# Reviewing an antibody interface against an Amphi-Trp domain protein

The target, an Amphi-Trp domain-containing protein from [Candida] subhashii: MSQKESFELTIKADSSMGDVKELMENVLDLGGTIIEQTPEHNSLEIRLPRGKINDLDVSHVEHLQYVDDSKGETTTW

The starting antibody Fv: VH: EVQLQESGPGLVKPSQSLSLTCTVTGYSISSGHFWNWLRQLPGNKLEWMGYILYDGFTVYNPSLKRRISITRDTSKNQFFLQLNSVTTEDTATYYCARDLSRRRGDNSYWGQGTSVTVSS VL: DIQMTQTTSSLSASLGDRVTISCRASQDVGTYLNWYQQKPDGTVKLLIYYASKLQSGVPSRFSGSGSGTDYSLTISNLDQDDIATYFCQQDHSLPDTFGGGTKLEIK

Here is the predicted structure of the unmutated complex.
Amino acid sequence: MSQKESFELTIKADSSMGDVKELMENVLDLGGTIIEQTPEHNSLEIRLPRGKINDLDVSHVEHLQYVDDSKGETTTW
Amino acid sequence: EVQLQESGPGLVKPSQSLSLTCTVTGYSISSGHFWNWLRQLPGNKLEWMGYILYDGFTVYNPSLKRRISITRDTSKNQFFLQLNSVTTEDTATYYCARDLSRRRGDNSYWGQGTSVTVSS
Amino acid sequence: DIQMTQTTSSLSASLGDRVTISCRASQDVGTYLNWYQQKPDGTVKLLIYYASKLQSGVPSRFSGSGSGTDYSLTISNLDQDDIATYFCQQDHSLPDTFGGGTKLEIK
């Protein structure tokens, strides 16, 4: 099984909590996990199976950044 | 056929912890949806307490964030509420629910509710 | 927190009537507004989501409308089974919040 990839998503400022819930469901439907939500930064940290980022619905995402897990010793699942 | 059932003690003393179990049948809590705890305080005051997603991620109502913990046991298909340092103001009927609302239009399924009284 | 206000706490109507239950939000909730029915035995179910969309399995005599801060639930052709308390709830901003409920009685 390939490793998961981590991303930090910055959510568009005009998004509702309902929009964020749908984004979370999309992540989980793709086999991902929710790592962290930081409302004060309007951000969501996620993990997705390798390559699945291309299938994510980013309509409410302003910025998407790959998070390098090598320094943080991110565990394999 | 999705069913949720709350269980736990109906009486809790002030300053102790309230612990409730939601037992789910007809759907695996690790397969989808948001798994919520809510309560109905006196005067018909419904309050959303928090949820646990089907991957285990939790989101809490900020008003409760220092006292609440939601956990689960996927092998028993159960999720749990722990509310610490309770006072008489925590007396309520507690509900567990699959989802509240979604744009996808799935049914929101609620348990029957369990009454908890906080009293000396 | 967004406060949800249902100014009518109880409502009495006759079988076959049409009633409208109002809900006001303290700020714009962008149609992220839902309606729930709580039966006297405590059973709760979702009726309307996204202000106007009918939940599967709910009779079409239930309808929702509104935008911004003002929303309403309309129940047509009232039936004995409609005796319940109706709550609005917003899903726009954390935390989810509910109105105080409107109890419907059939006279």

The site covers target loop residues D14 to S16, a helical stretch from M17 to D29, and a strand from T33 to Q37. The helix presents several acids, a lysine at K21 and hydrophobic side chains at M17, M24 and L28. Initially, the light chain meets the loop and the start of the helix, CDR-H1 and CDR-H3 face the helix, and CDR-H2 spans helix and strand.

Binder residues are labelled heavy or light and numbered sequentially along each chain. All structures and binding effects here are computed, and only experiments could confirm them.

## Trial 1. CDR-H2

Heavy L53→F weakens the modelled interaction. The leucine rests against target M24 and L28, whereas the phenylalanine variant cannot be placed reliably. Both side chains are hydrophobic, so the ring may simply be too bulky here. The starting design remains the current lead.

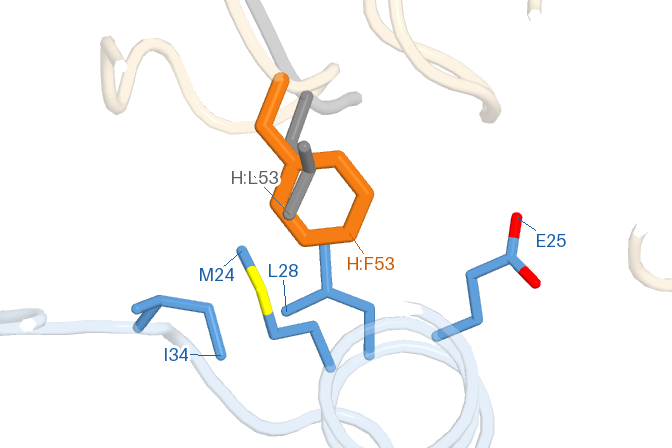
Heavy L53→F beside target M24, E25, L28 and I34, with the old side chain gray, the new one orange and target residues blue. The close-ups each come from a single predicted structure, whose polar contacts are dashed; the text counts only contacts that most of the models share.

## Trial 2. CDR-H2

Heavy F57→D/V59→L gives a large predicted loss and is dropped. Heavy F57 lies along target I34 to Q37, while heavy V59 only grazes target Q37. The variant's pose is uncertain. Replacing a broad ring with an acid near target E36 could cost packing and add repulsion, though the leucine may contribute too.

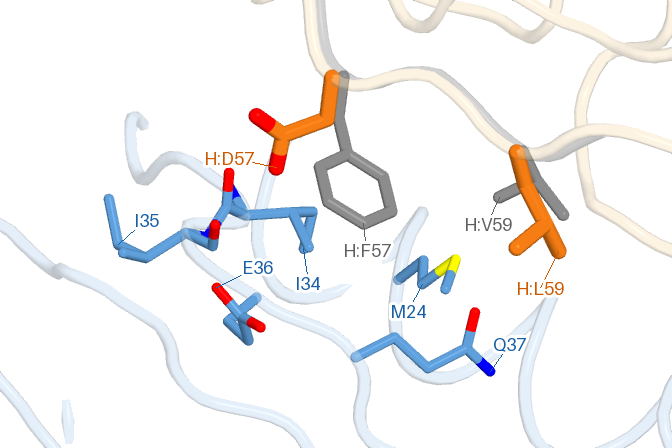
Heavy F57→D/V59→L laid onto the earlier pose, with target M24 and I34 to Q37.

## Trial 3. CDR-H2

With heavy L53→V, the modelled interaction gets much stronger. Valine gives up the leucine's contact with target M24 and only brushes target L28. The gains appear in CDR-H3: heavy D99 forms a salt bridge with target K21, heavy S101 hydrogen-bonds to target E25, and heavy R103 reaches target N26, although heavy R104 stops packing against target E25.

A smaller side chain may let the loops settle better around the helix, which also fits the phenylalanine result. This becomes the current lead.

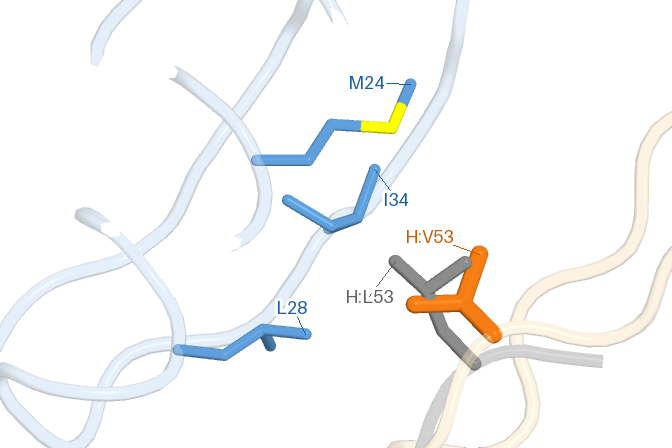
Heavy L53→V with target M24, L28 and I34.

## Trial 4. CDR-L3

The modelled interface deteriorates sharply with light D91→M, which is not kept. The aspartate's contact is a backbone-to-backbone hydrogen bond with target G18, and the variant has no dependable pose. Methionine could make the same bond, so the cause may lie in lost charge or altered loop shape.

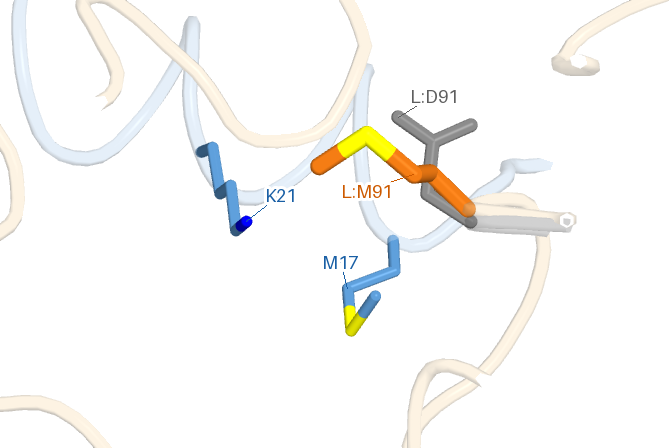
Light D91→M laid onto the earlier pose, with target M17 and K21.

## Trial 5. CDR-H1, CDR-L1 and CDR-L3

Heavy H33→F with light G30→K/D91→E improves the modelled interface. Heavy F33 loses the histidine's faint contact with target E25, light K30 comes just within reach of target D14 and S16, and light E91 keeps both the negative charge and the backbone bond to target G18.

Elsewhere, heavy R102 gains salt bridges with target D19 and E22, and light H92 replaces light Y32 as a hydrogen-bond partner of target S16. No single edit can be credited, and all three enter the current lead.

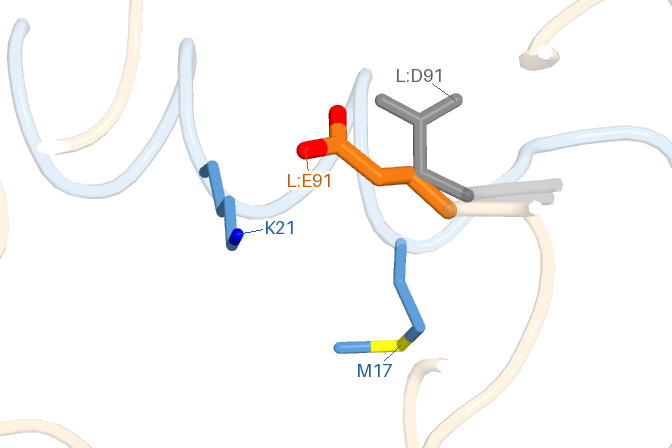
Light D91→E with target M17 and K21.

## Trial 6. CDR-H2, CDR-H3 and CDR-L3

Heavy F57→R/S101→G with light S93→G makes the modelled interaction much weaker, and no reliable pose emerges. The edits remove the ring on the target strand, the hydroxyl that bonds to target E25, and a serine marginally touching target M17. Two new glycines might also loosen the loops. The current lead stands.

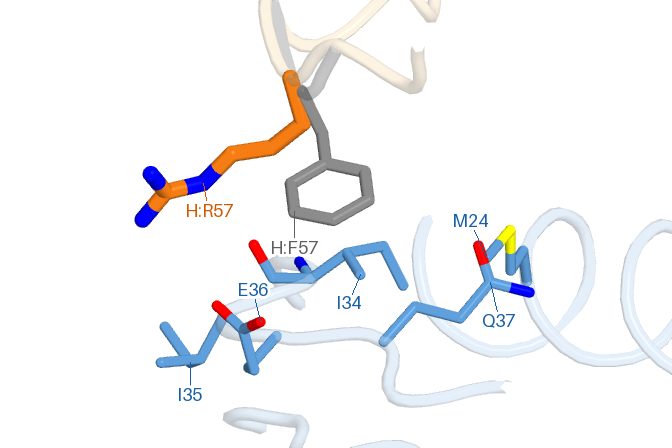
Heavy F57→R laid onto the earlier pose, with target M24 and I34 to Q37.

## Trial 7. CDR-H2 and CDR-H3

Heavy Y54→F/R103→Q/R104→Y brings a large predicted loss and is set aside. In the current lead, heavy Y54 contacts target L28 and hydrogen-bonds to target D29 and the backbone of target E25, while both arginines form salt bridges with target D29. The variant's placement is uncertain, plausibly because that aspartate loses three polar partners at once.

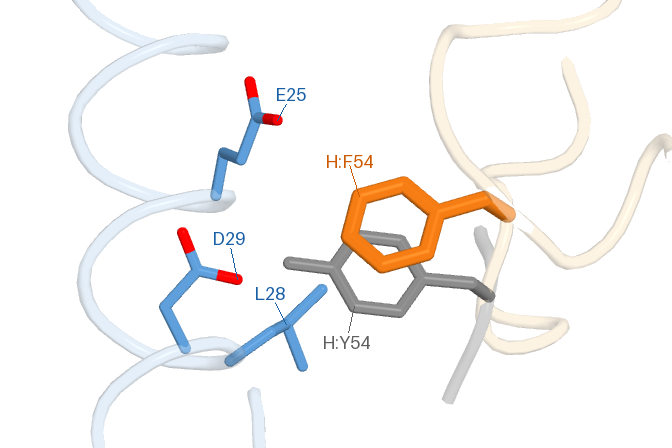
Heavy Y54→F with target E25, L28 and D29.

## Trial 8. CDR-H3

Heavy R102→N alone weakens the modelled interaction greatly. Arginine bridges target D19 and E22, but the shorter, neutral asparagine holds no lasting contact. Heavy Y54 also loses its hydrogen bonds and heavy D99 its salt bridge to target K21, despite some new packing elsewhere. The arginine appears to steady the wider interface, and it stays.

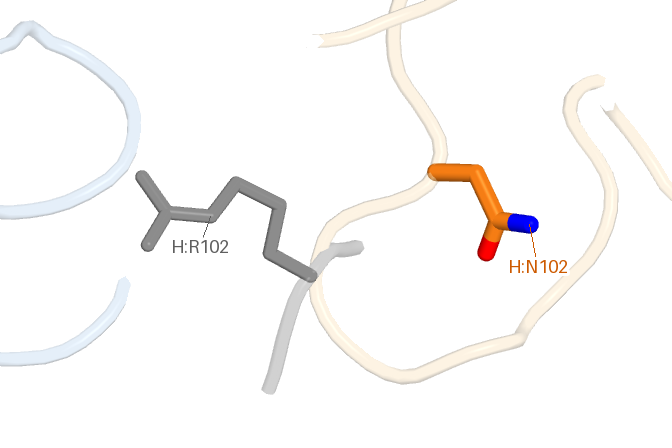
Heavy R102→N with the old binder laid onto the new pose and no target residue near enough to draw.

## Trial 9. CDR-H3 and CDR-L3

For heavy R102→S with light L94→Q, the predicted loss is large. Light Q94 preserves the leucine's contact with target M17, but heavy S102 does not engage the target. Heavy R103 takes over target D19 and E22 while giving up its packing against target E25 and N26, suggesting that one arginine cannot cover both jobs. Neither edit is kept.

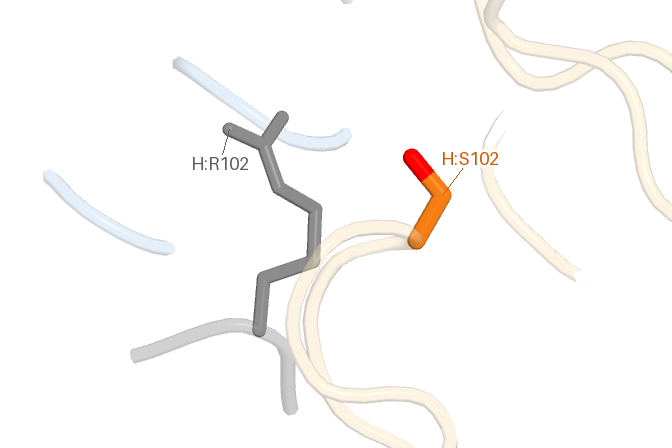
Heavy R102→S with the old binder laid onto the new pose and no target residue near enough to draw.

## Trial 10. CDR-H2 and CDR-L1

The modelled interaction gets stronger with heavy Y54→S and light Y32→W. Serine surrenders the tyrosine's hydrogen bonds and only skims target L28, but heavy V53 now sits against that leucine and heavy D55 reaches target T33. Light W32 still covers target S16, G18 and D19, with its hydrogen bond going to S16 instead of D19.

Heavy R102 loses its bridge to target D19, and light L94 eases away from target M17. A closer CDR-H2 fit or the broader tryptophan ring could outweigh these costs. The pair becomes part of the current lead.

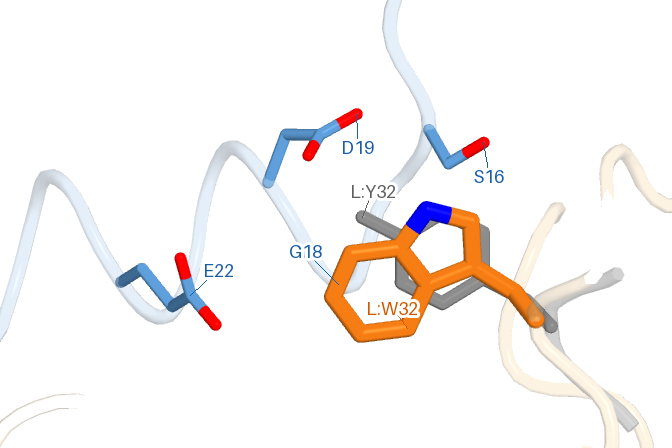
Light Y32→W with target S16, G18, D19 and E22.

## Trial 11. CDR-L1 and CDR-L3

Light V29→I/L94→F produces a predicted loss and is not adopted. Light position 29 stays clear of the target with either residue. Light F94 reaches target M17 and P39, where leucine only grazes M17. However, heavy Y51 loses contact with target K21 and light H92 its hydrogen bond to target S16, so the added bulk may disturb the overall fit.

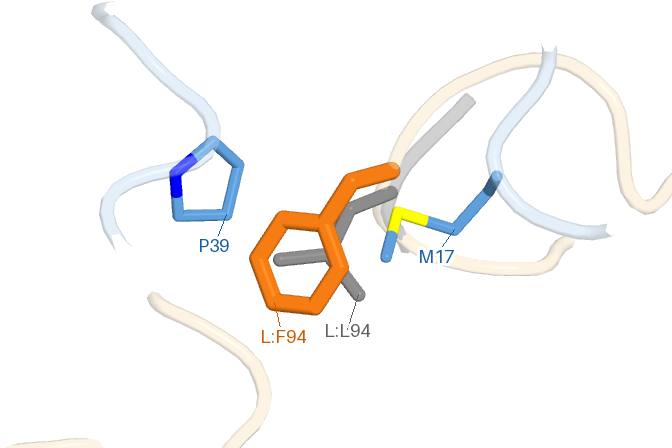
Light L94→F with target M17 and P39.

## Trial 12. CDR-H2, CDR-H3 and CDR-L3

With heavy F57→S/R103→H and light S93→I, the modelled interface deteriorates. Heavy S57 touches target I34 and hydrogen-bonds to target Q37 but covers less of the strand. Heavy H103 stays on the helix without the salt bridge to target D29, and light I93 makes no stable contact.

Heavy D99 also loses target K21 and sits near target E25, a probably repulsive pairing. The current lead is unchanged.

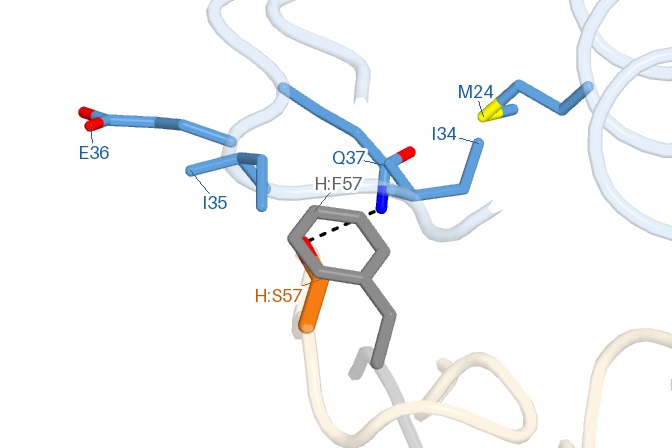
Heavy F57→S with target M24 and I34 to Q37.

## Trial 13. CDR-L3

Light H92→S leaves the modelled interaction about the same. Serine packs less against target S16 but keeps the hydrogen bond to it and the backbone bond to target M17. Light W32 trades its bond to target S16 for contact with target E22. The histidine ring seems dispensable, though the current lead retains it.

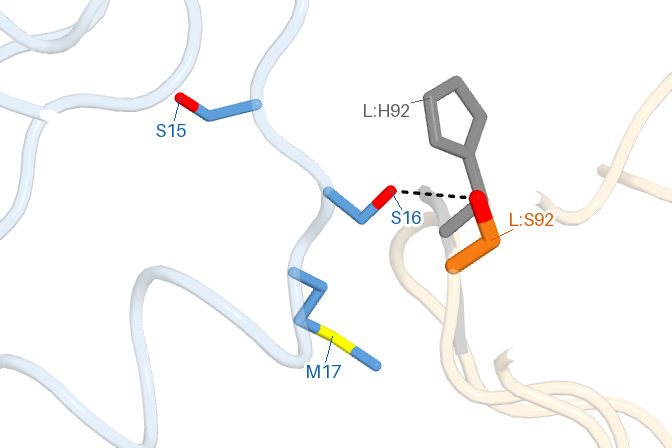
Light H92→S with target S15, S16 and M17.

## Trial 14. CDR-H1 and CDR-H2

Heavy F34→R/F57→Y leads to a large predicted loss, with no trustworthy pose. Heavy F34 lies across target K21, M24 and E25, so arginine would put a charge beside a lysine and a methionine. Tyrosine adds only a hydroxyl to the ring on the strand, but cannot be assumed harmless. Both phenylalanines stay.

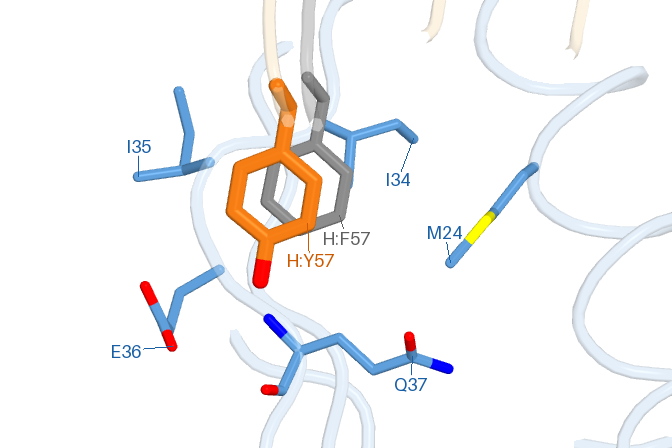
Heavy F57→Y laid onto the earlier pose, with target M24 and I34 to Q37.

## Trial 15. CDR-H2 and CDR-H3

The modelled interaction gets weaker with heavy V59→I/R103→P. Isoleucine makes fuller contact with target Q37 than valine does. Proline retains only target E22, losing the arginine's packing against target E25 and N26 and its bridge to target D29. Heavy F34 and S101 also let go of target E25. These losses seem to outweigh the new contacts, and the pair is discarded.

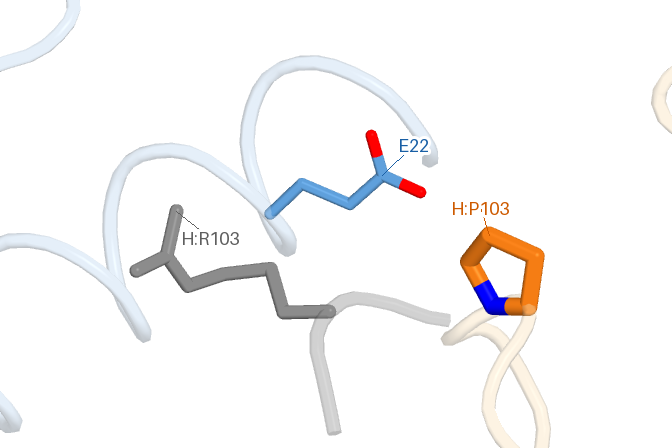
Heavy R103→P with target E22, the old binder laid onto the new pose.

## Trial 16. CDR-H3 and CDR-L3

Heavy R104→S with light E91→A weakens the modelled interaction substantially. Serine loses the salt bridge to target D29. In the current lead, light E91 bridges to target K21 as well as bonding to the backbone of target G18, whereas alanine only brushes target M17 and G18. Either lost charge could be responsible, and both original residues remain.

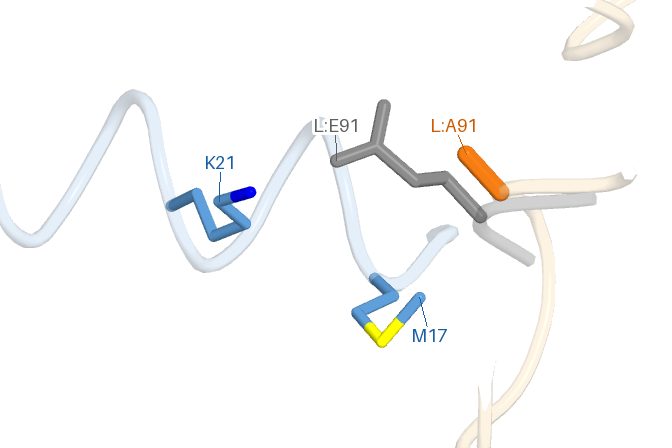
Light E91→A with target M17 and K21.

## Trial 17. CDR-H2 and CDR-H3

Under heavy S54→V/D99→W/R103→S, the modelled interface deteriorates severely. Valine loses the faint contact with target L28, tryptophan reduces the salt bridge with target K21 to a slight touch, and serine hardly reaches target E22. Light D96 picks up target K21, apparently too little to offset two lost salt bridges. The current lead holds.

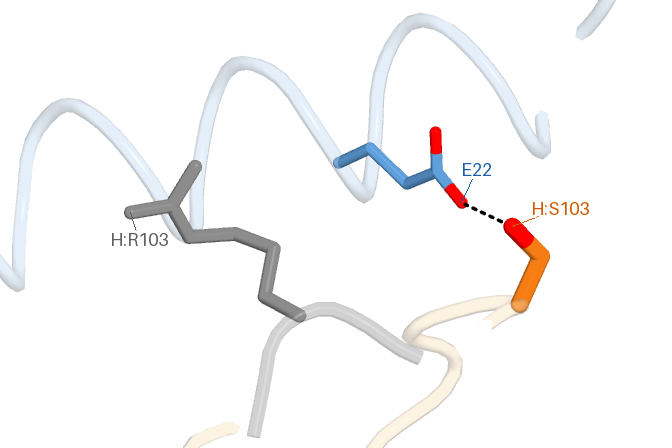
Heavy R103→S with target E22, the old binder laid onto the new pose.

## Trial 18. CDR-H2 and CDR-H3

Heavy D55→W/R102→K results in a large predicted loss and is not carried forward. Tryptophan keeps contact with target T33 but loses target L28 and the hydrogen bond to the backbone of target I34. Neighboring heavy V53 and F57 also shed contacts, suggesting crowding. Lysine, though positive, does not maintain the arginine's bridge to target E22.

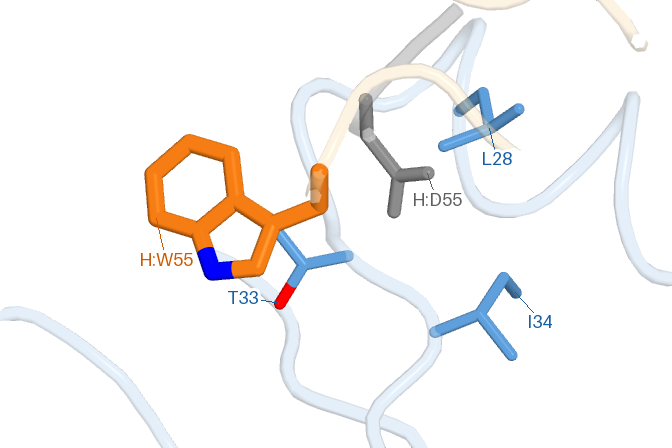
Heavy D55→W with target L28, T33 and I34.

## The final design

The best design comes from trial 10 and carries heavy H33→F/L53→V/Y54→S and light G30→K/Y32→W/D91→E. It shows a large predicted gain over the start, and its interface is modelled with confidence.

Final sequence: VH: EVQLQESGPGLVKPSQSLSLTCTVTGYSISSGFFWNWLRQLPGNKLEWMGYIVSDGFTVYNPSLKRRISITRDTSKNQFFLQLNSVTTEDTATYYCARDLSRRRGDNSYWGQGTSVTVSS VL: DIQMTQTTSSLSASLGDRVTISCRASQDVKTWLNWYQQKPDGTVKLLIYYASKLQSGVPSRFSGSGSGTDYSLTISNLDQDDIATYFCQQEHSLPDTFGGGTKLEIK

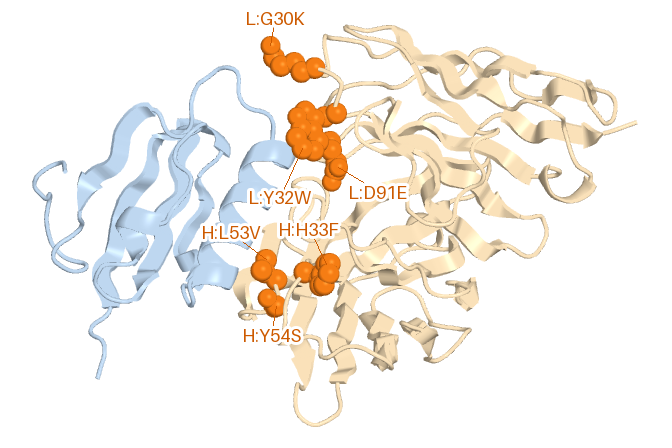
The final complex, with the target pale blue, the binder pale orange and side chains that differ from the start as orange spheres.

## What the predictions favor

The predictions favor complementary charges along the helix: heavy R102 for target E22, heavy R103 and R104 for target D29, and heavy D99 and light E91 for target K21. Heavy S101 adds a hydrogen bond to target E25. Single edits support arginine at heavy 102 and argue against methionine at light 91, while evidence for the other charges comes from combined edits.

Aromatic rings supply much of the packing, with heavy F34 and Y51 on the helix, heavy F57 along the strand, and light W32 over target S16, G18 and D19. Near target L28, compact side chains are favored, most clearly heavy V53, alongside heavy S54 and the heavy D55 that bonds to the strand backbone. Light 92 accepts histidine or serine, both of which hydrogen-bond to target S16 and M17.

The changes to avoid, on these predictions, are replacing the CDR-H3 arginines, neutralizing the acids facing target K21, giving up the heavy F34 or F57 rings, and adding bulk at heavy 53 or 55.